# A minibinder against Streptomyces DsbA

## The starting design and its site

The target was disulfide bond formation protein DsbA from Streptomyces, and the binder was an 82-residue minibinder.

Target sequence: MVLDVWCELQCPDCHAALDDLRALRERYGDRLDIRLRHFPLAKHKHAHAAAQAAEEAMEQGQGWPFVEAVLARTDELGTRGEKLLLDVAGELGLDSEELDTALIDGRHLLIVDADEAEGKAIGVSGTPTYVIGGERLDGGKSQEGLRARIEEIADRLLAERA

Starting design: SDRFLRRMTPREMGGHFLFLQDVADELRAQRGEGVTAREIVVEALRRMGASLAPDEIDQVADTFRRHQEHRRRQIREKRGEQ

Predicted complex (target, then binder):
Amino acid sequence: MVLDVWCELQCPDCHAALDDLRALRERYGDRLDIRLRHFPLAKHKHAHAAAQAAEEAMEQGQGWPFVEAVLARTDELGTRGEKLLLDVAGELGLDSEELDTALIDGRHLLIVDADEAEGKAIGVSGTPTYVIGGERLDGGKSQEGLRARIEEIADRLLAERA
Amino acid sequence: SDRFLRRMTPREMGGHFLFLQDVADELRAQRGEGVTAREIVVEALRRMGASLAPDEIDQVADTFRRHQEHRRRQIREKRGEQ
């Protein structure tokens, strides 16, 4: 089953959500596919480039480590921009030259914009926002009770598959 | 007929951005700079044996058009035009 998370990499609330995402991964393992969906906020200058870099990191097989590392350094992203993205890629052993090429040639631009458009169509107005089992859950102000609700939906969906 | 075409999503089509760029360059060489982003997306879908709903074609075309203009500005800036 799928948990979609609309997120952007300059967002402190997305950083705060990482503990719940780790707990969900621990509980469900491969039974829950947690998918990053991009929602770059216009007020954050480097959010779109960071989203494209995250898609390249996903293609190189280290998407979530990249996302977590950038979210831990949101102040640096705001001041250093793409230089931080390249440094994080290098620290993780990614092909940072290919990642830089992907930012220049725009190979991930449409993916990022498609996620943002779908988010807007379903009522996403802030980050993080979760969708599982057709239910949208807003995490931007408080994470309290959201993991428990996600677990309730997930457990119900798993029982229906059996 | 289009009943046998592979149905795509806008996100999946987004994964083919460089192919869209190649189709755009080819169509403009053949038909001139008046070729629309929508025509480019439709032709790319035809070559791929794929389909999108009409409103999804419009969505992809709008995004592609905006990003092509951004890339043209970046290319001019790299060549030192000021």
């Amino acid at each position: 089953m799928v948990l979609d998370v609309w997120c952007e990499l300059q967002c402190p609330d997305c950083h705060a959500a990482l503990d719940d995402l780790r707990a969900l991964r621990e509980r469900y393992g491969d039974r829950l596919d947690i998918r990053l969906r991009h929602f770059p906020l216009a007020k954050h200058k480097h959010a779109h480039a960071a989203a494209q870099a995250a898609e390249e990191a996903m293609e190189q097989g280290q998407g979530w480590p990249f996302v977590e590392a950038v979210l831990a350094r949101t102040d640096e992203l705001g001041t250093r921009g793409e230089k931080l993205l390249l440094d994080v890629a290098g620290e993780l052993g990614l092909d940072s030259e290919e990642l830089d090429t992907a930012l220049i040639d725009g190979r991930h631009l449409l993916i990022v914009d498609a996620d943002e458009a779908e988010g807007k169509a379903i009522g996403v107005s802030g980050t993080p926002t979760y969708v599982i089992g057709g239910e949208r859950l807003d995490g931007g102000k408080s994470q309290e009770g959201l993991r428990a609700r996600i677990e309730e939906i997930a457990d119900r969906l798993l029982a229906e598959r059996a | 007929s289009d009943r046998f075409l592979r149905r795509m999503t806008p996100r999946e089509m987004g994964g083919h951005f460089l192919f869209l760029q190649d189709v755009a360059d080819e169509l403009r060489a053949q038909r001139g700079e008046g070729v629309t982003a929508r025509e480019i997306v439709v032709e790319a879908l035809r070559r791929m044996g794929a389909s999108l709903a009409p409103d999804e074609i419009d969505q992809v075309a709008d995004t592609f058009r905006r990003h092509q203009e951004h890339r043209r500005r970046q290319i001019r800036e790299k060549r030192g035009e000021q």

All structures and effects on binding described here were computed by a predictive model, not measured.

The binder rested its first and third helices against a largely helical patch of the target. From helix 1, Arg11 formed salt bridges with target Glu55 and Asp115, while Phe17 and Leu18 covered the target's Asp105 to Leu110 stretch. From helix 3, Thr63, Arg66 and His67 gathered around target Asp113. Binder Phe64 lay against target Leu110, and binder Arg71 hydrogen-bonded to the backbone of target Ile104 and Asp105.

Each design carried one replacement in the binder and was compared with the template, meaning the best design up to that point.

## Helix 1 opposite target Ile111

R11A removed most of an arginine that lay against target Ile111 and paired with Glu55 and Asp115, close to the like charge of target Arg37. The result was a large predicted loss. The binder could no longer be placed with confidence, so alanine's contacts were unknown, but a methyl group presumably offered nothing in place of the salt bridges.

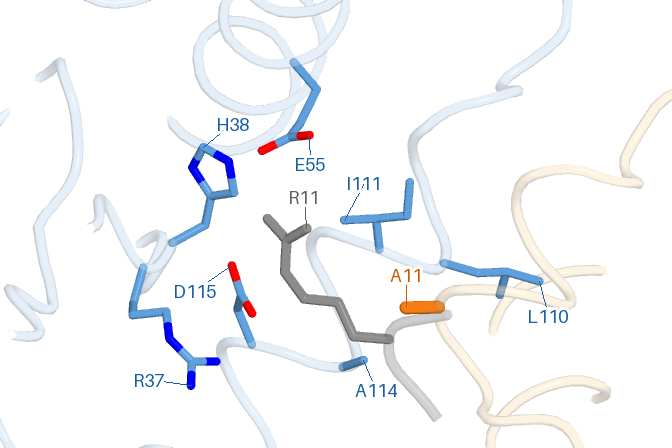
R11A, with the old side chain in gray, the new one in orange and target residues, including Glu55, Ile111 and Asp115, in blue. The close-ups each come from a single predicted structure, whose polar contacts are dashed; some don't hold up in repeat predictions, and the text doesn't count them.

G14I put a branched side chain on helix 1, where glycine had only grazed target Arg107, Leu110 and Ile111. This was predicted to weaken binding greatly, and no reliable pose emerged. The helix may have passed too close to the target to admit isoleucine, although smaller residues were not tested.

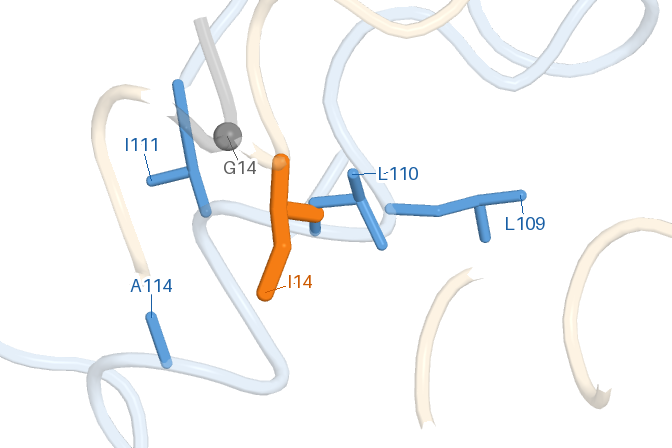
G14I, with the variant laid onto the template's pose, beside target Leu109, Leu110, Ile111 and Ala114.

## Helix 3 along target Asp113 to Ala117

Q59N shortened a glutamine that lightly brushed target Ala114 and Ala117. Predicted binding stayed about the same, and the template was kept. Asn59 made no lasting contact, and binder His67 lost its hydrogen bond and packing with target Asp113, apparently at little cost.

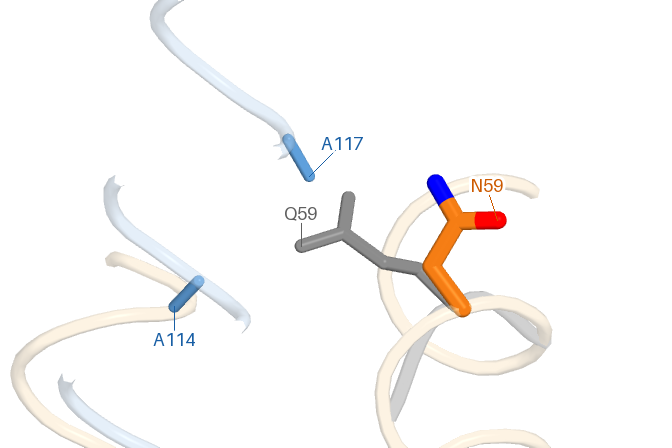
Q59N near target Ala114 and Ala117.

T63S took a methyl group from the threonine that sat against target Asp113. It brought a large predicted gain, and this design became the template. Ser63 stayed against Asp113 and now also hydrogen-bonded to it, while binder Arg71 lost its bond to the backbone of target Asp105. Without the branch, the hydroxyl was probably freer to turn toward the carboxylate.

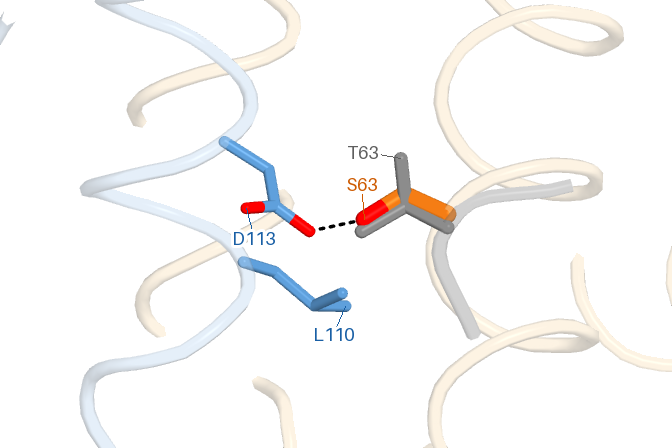
T63S beside target Leu110 and Asp113.

## The acidic patch and the rim of the interface

R11L placed a hydrophobic residue where arginine had bridged target Glu55 and Asp115 and leaned on Ile111. Affinity was expected to fall sharply. The complex had no dependable arrangement. Leucine could in principle pack against an isoleucine, so the loss suggested that nonpolar contact alone was insufficient here.

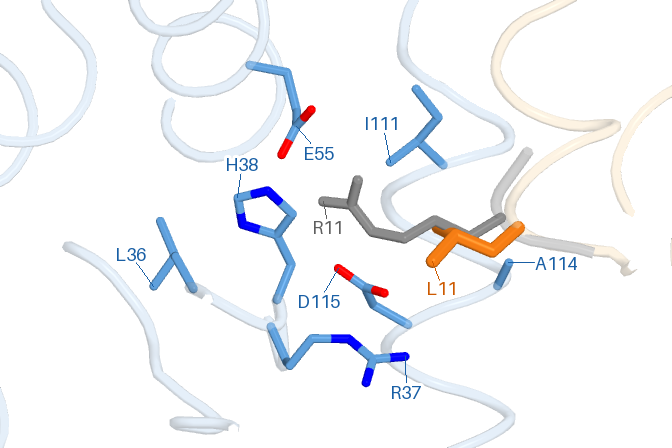
R11L among target Arg37, Glu55, Ile111 and Asp115.

K78E reversed the charge of a lysine far along helix 3 that had no stable contact with the target. The prediction was essentially unchanged. Glu78 found no partner either, which probably explained the tolerance. Binder His67 again gave up its hydrogen bond to target Asp113 without an evident penalty.

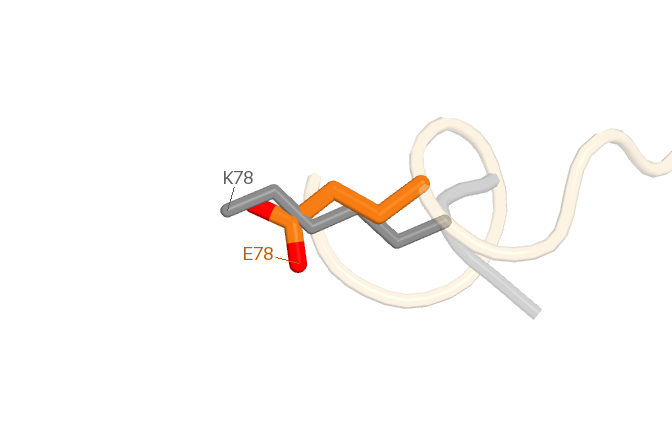
K78E, with no target residue close enough to be drawn.

F17Y added a hydroxyl to the helix 1 ring that covered target Gly106, Arg107 and Leu110. There was neither a predicted gain nor a loss, so phenylalanine stayed. Tyrosine touched the same residues, and its hydroxyl appeared to add nothing useful.

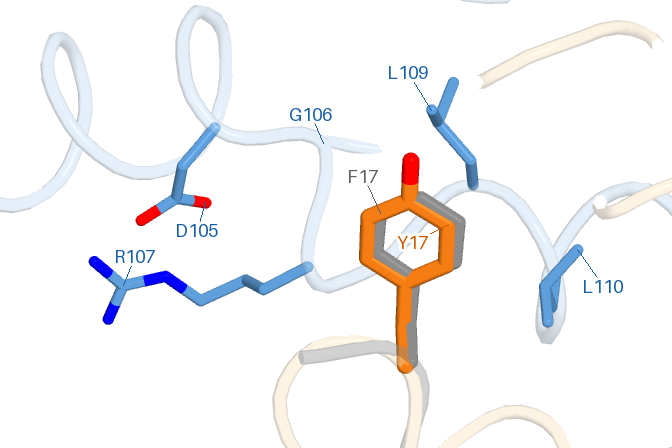
F17Y against target Gly106, Arg107 and Leu110.

Q74M exchanged a polar helix 3 residue, which had no consistent target contact, for a flexible nonpolar one. Expected affinity held level. Methionine also failed to settle on the target, so its hydrophobicity presumably went unused.

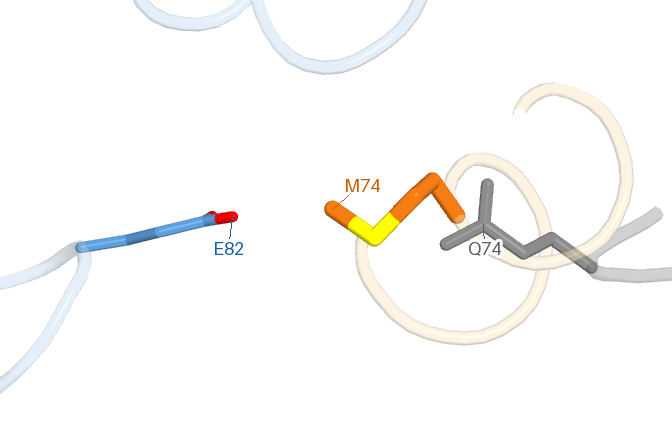
Q74M, with the old binder laid onto the new pose and target Glu82 drawn.

## The site between target Glu55 and Asp115

R11S offered a small hydroxyl in place of the arginine that paired with target Glu55 and Asp115. Binding was predicted to weaken severely, and the binder's placement became uncertain. Serine is polar, but it probably lacked both the reach and the charge to engage these carboxylates.

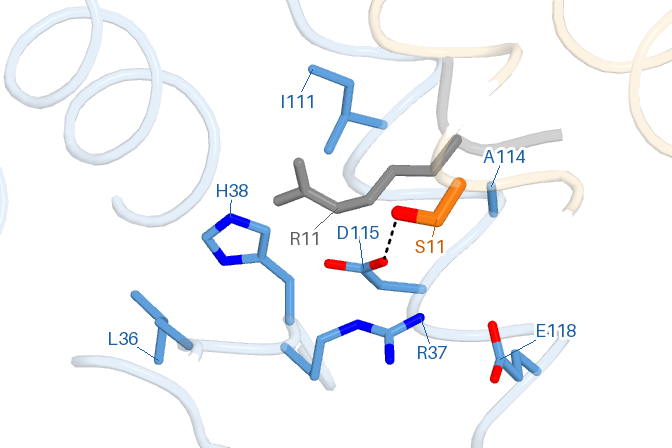
R11S near target Arg37, Ile111, Asp115 and Glu118.

R11K kept the positive charge at the same salt-bridging position but carried it on an amine. The outcome was a predicted loss, though milder than with alanine, leucine or serine. Lys11 retained the packing on target Ile111 and the salt bridge to Asp115, and it remained near Arg37, but the bridge to Glu55 was gone. Arginine's longer, broader side chain seemed better able to span both acids.

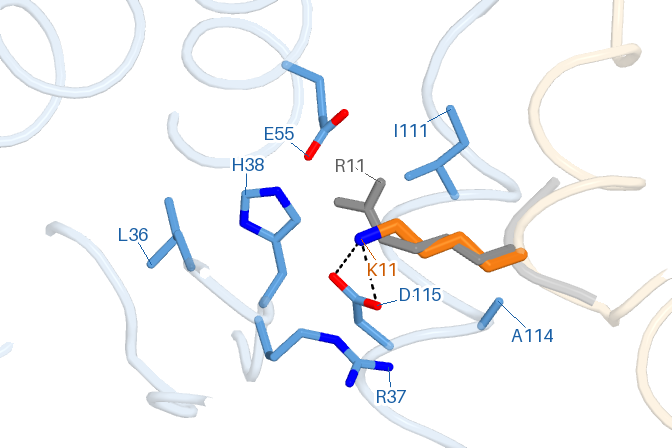
R11K among target Arg37, Glu55, Ile111 and Asp115.

## Both helices along target Leu103 to Asp115

F17A removed the aromatic ring that lay over target Gly106, Arg107 and Leu110. The replacement was predicted to strengthen binding and joined T63S in the template. Ala17 still touched target Arg107 and Leu110, while the contacts of helix 3 changed. Binder His67 traded its hydrogen bond with target Asp113 for one to the Asp105 backbone and came against Gly106, and binder His70 bonded to the backbone of target Leu103. A ring at position 17, whether phenylalanine or tyrosine, may have kept helix 3 away from this stretch.

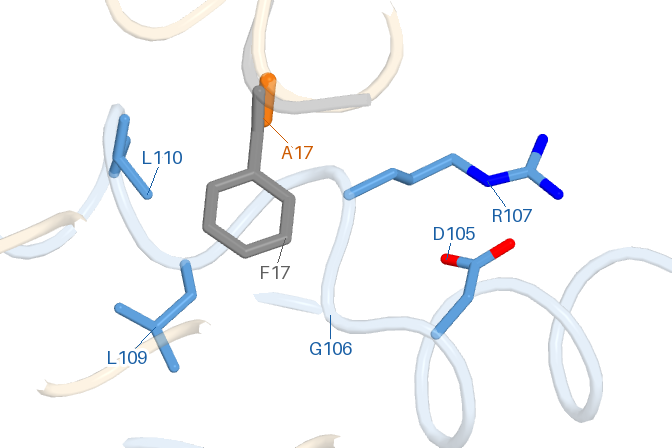
F17A beside target Asp105, Gly106, Arg107 and Leu110.

G15R introduced a long, charged side chain at a helix 1 glycine that only skimmed target Ile111. Predicted affinity hardly moved, and the replacement was not kept. Arg15 rested against Ile111 but formed no salt bridge. The position seemed to have room for bulk without benefiting from it.

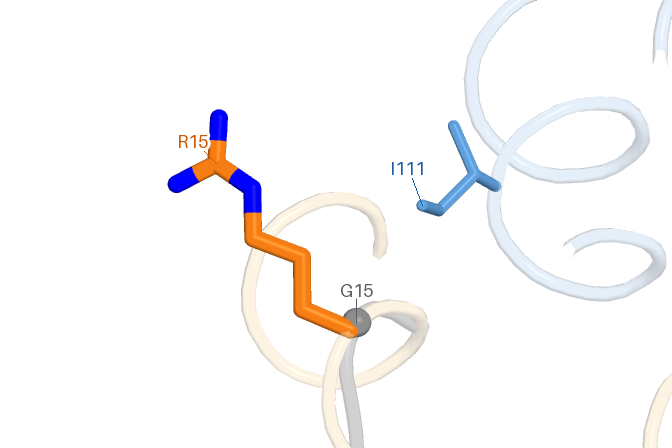
G15R next to target Ile111.

K78R exchanged one basic residue for another at a position that by now faintly touched target Ile104. It made no appreciable difference to predicted binding. Arg78 held no persistent contact, and together with K78E this suggested that charge mattered little at this end of helix 3.

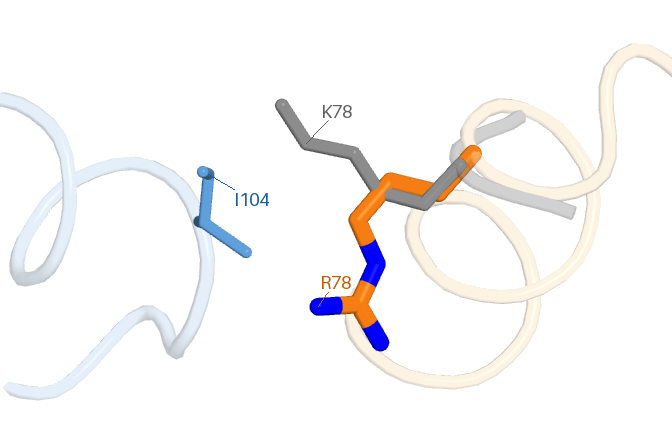
K78R near target Ile104.

R11W set an indole in place of the arginine, which in this template lay on target Ile111 and Ala114 while pairing with Glu55 and Asp115. A large predicted loss followed. Trp11 packed against Ile111 and hydrogen-bonded to Asp115, but the salt bridges disappeared. Bulk and a neutral donor were apparently a poor substitute for a positive charge.

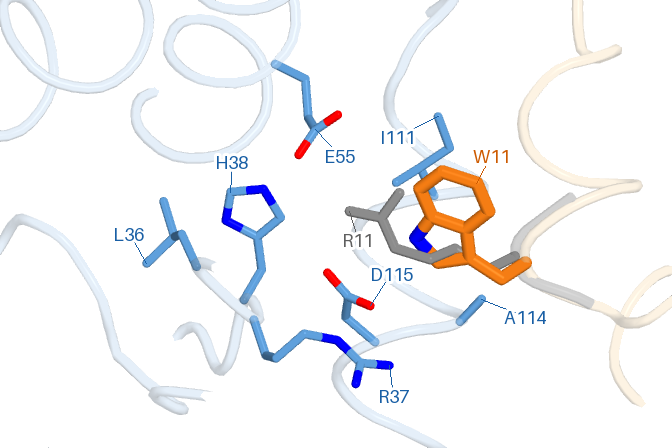
R11W among target Glu55, Ile111, Ala114 and Asp115.

## Helix 3 at the turn around target Gly106

R71Q shortened and neutralized an arginine that rested against target Asp105. The design was expected to bind about as well as the template and was not carried forward. Gln71 made a hydrogen bond to the Asp105 backbone in place of that packing, perhaps an even exchange.

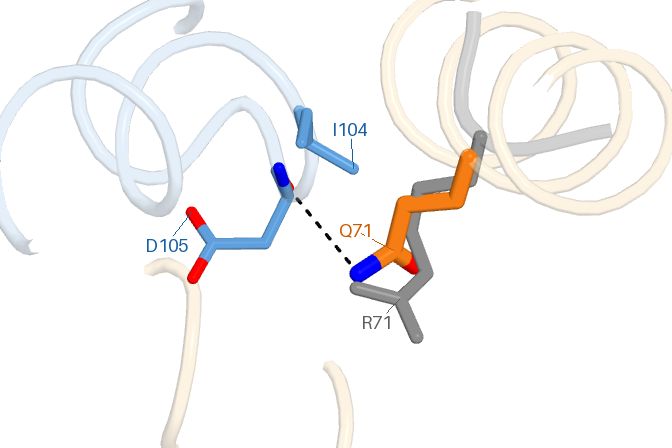
R71Q beside target Ile104 and Asp105.

H67Q put a flexible amide where histidine had bonded to the backbone of target Asp105 and touched Gly106 and Leu110. This was expected to enhance affinity, and it entered the template alongside T63S and F17A. Gln67 preserved those contacts and added packing against target Leu109, while binder Phe64 regained target Leu110. In return, binder Ala17 left target Leu110 and binder His70 left target Leu109. The amide may have fitted the turn more easily than a rigid ring, though these mixed changes did not establish a cause.

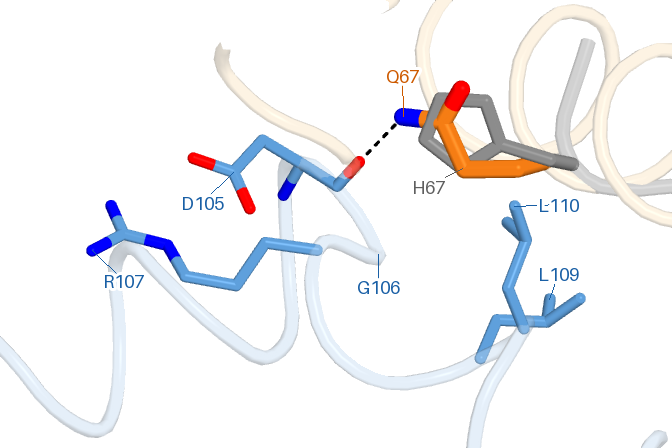
H67Q against target Asp105, Gly106, Leu109 and Leu110.

Q67N trimmed a methylene from that glutamine, which reached the target's Asp105 backbone, Gly106, Leu109 and Leu110. Predicted binding was comparable, so glutamine remained. Asn67 hydrogen-bonded to the backbone of both Asp105 and Gly106 but packed only against Leu110. The added bond plausibly offset the lost packing, allowing either amide to serve.

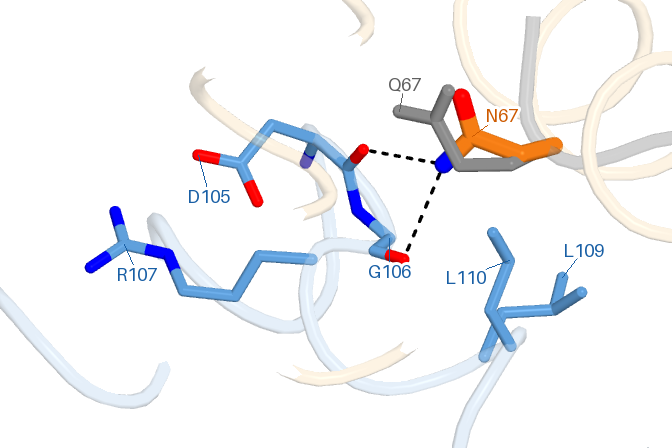
Q67N against target Asp105, Gly106, Leu109 and Leu110.

## The edge near target Ala114 and Ala117

Q59E gave a negative charge to the position where glutamine just reached target Ala114 and Ala117. No meaningful change in affinity was predicted. Glu59 made the same glancing contacts, which, like the result for Q59N, pointed to a peripheral position.

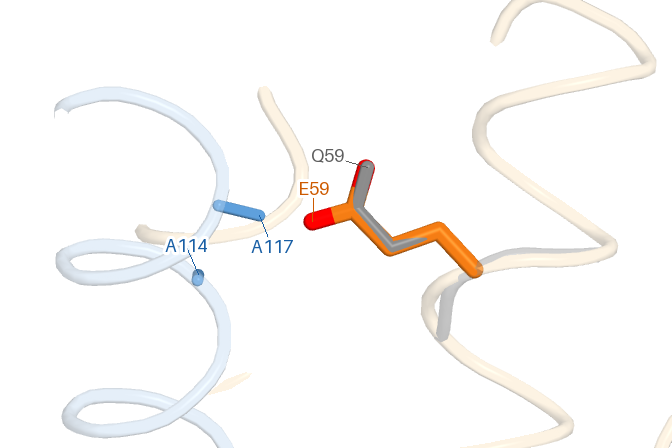
Q59E near target Ala114 and Ala117.

## The resulting interface

The best design was T63S+F17A+H67Q, which showed a large predicted gain over the start and had a confidently modelled interface.

Final design: SDRFLRRMTPREMGGHALFLQDVADELRAQRGEGVTAREIVVEALRRMGASLAPDEIDQVADSFRRQQEHRRRQIREKRGEQ

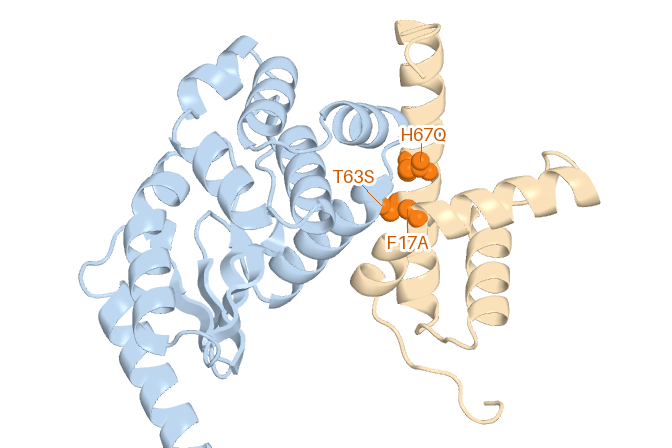
The whole final complex, with the target in pale blue, the binder in pale orange and the side chains that differ from the start as orange spheres.

## What this target wants from a binder

The predictions most consistently favored arginine at binder position 11, lying across target Ile111 and Ala114 and bridging Glu55 and Asp115. Lysine was only a partial substitute, and every uncharged residue tried brought a large predicted loss. Nearby on helix 1 they favored small residues: glycine over isoleucine at 14, and alanine over an aromatic ring at 17. Binder Ala17 and Leu18 both rested against target Arg107.

On helix 3, the predictions favored serine at 63 to hydrogen-bond with target Asp113, and an amide at 67, glutamine or asparagine, to meet the target backbone around Asp105. Binder Phe64 against target Leu110, binder Arg66 paired with target Asp113, and binder His70 bonded to the backbone of target Leu103 and Ile104 also lined the interface, although these positions, like Leu18, were never varied.

The replacements tried at binder positions 15, 59, 71, 74 and 78 left predicted binding about the same. Overall, the predictions favored keeping Arg11 and matching the target's Asp113 and exposed backbone with well-fitted hydrogen-bond donors, while avoiding a bulky branched residue at 14, threonine at 63, and the ring side chains tried at 17 and 67.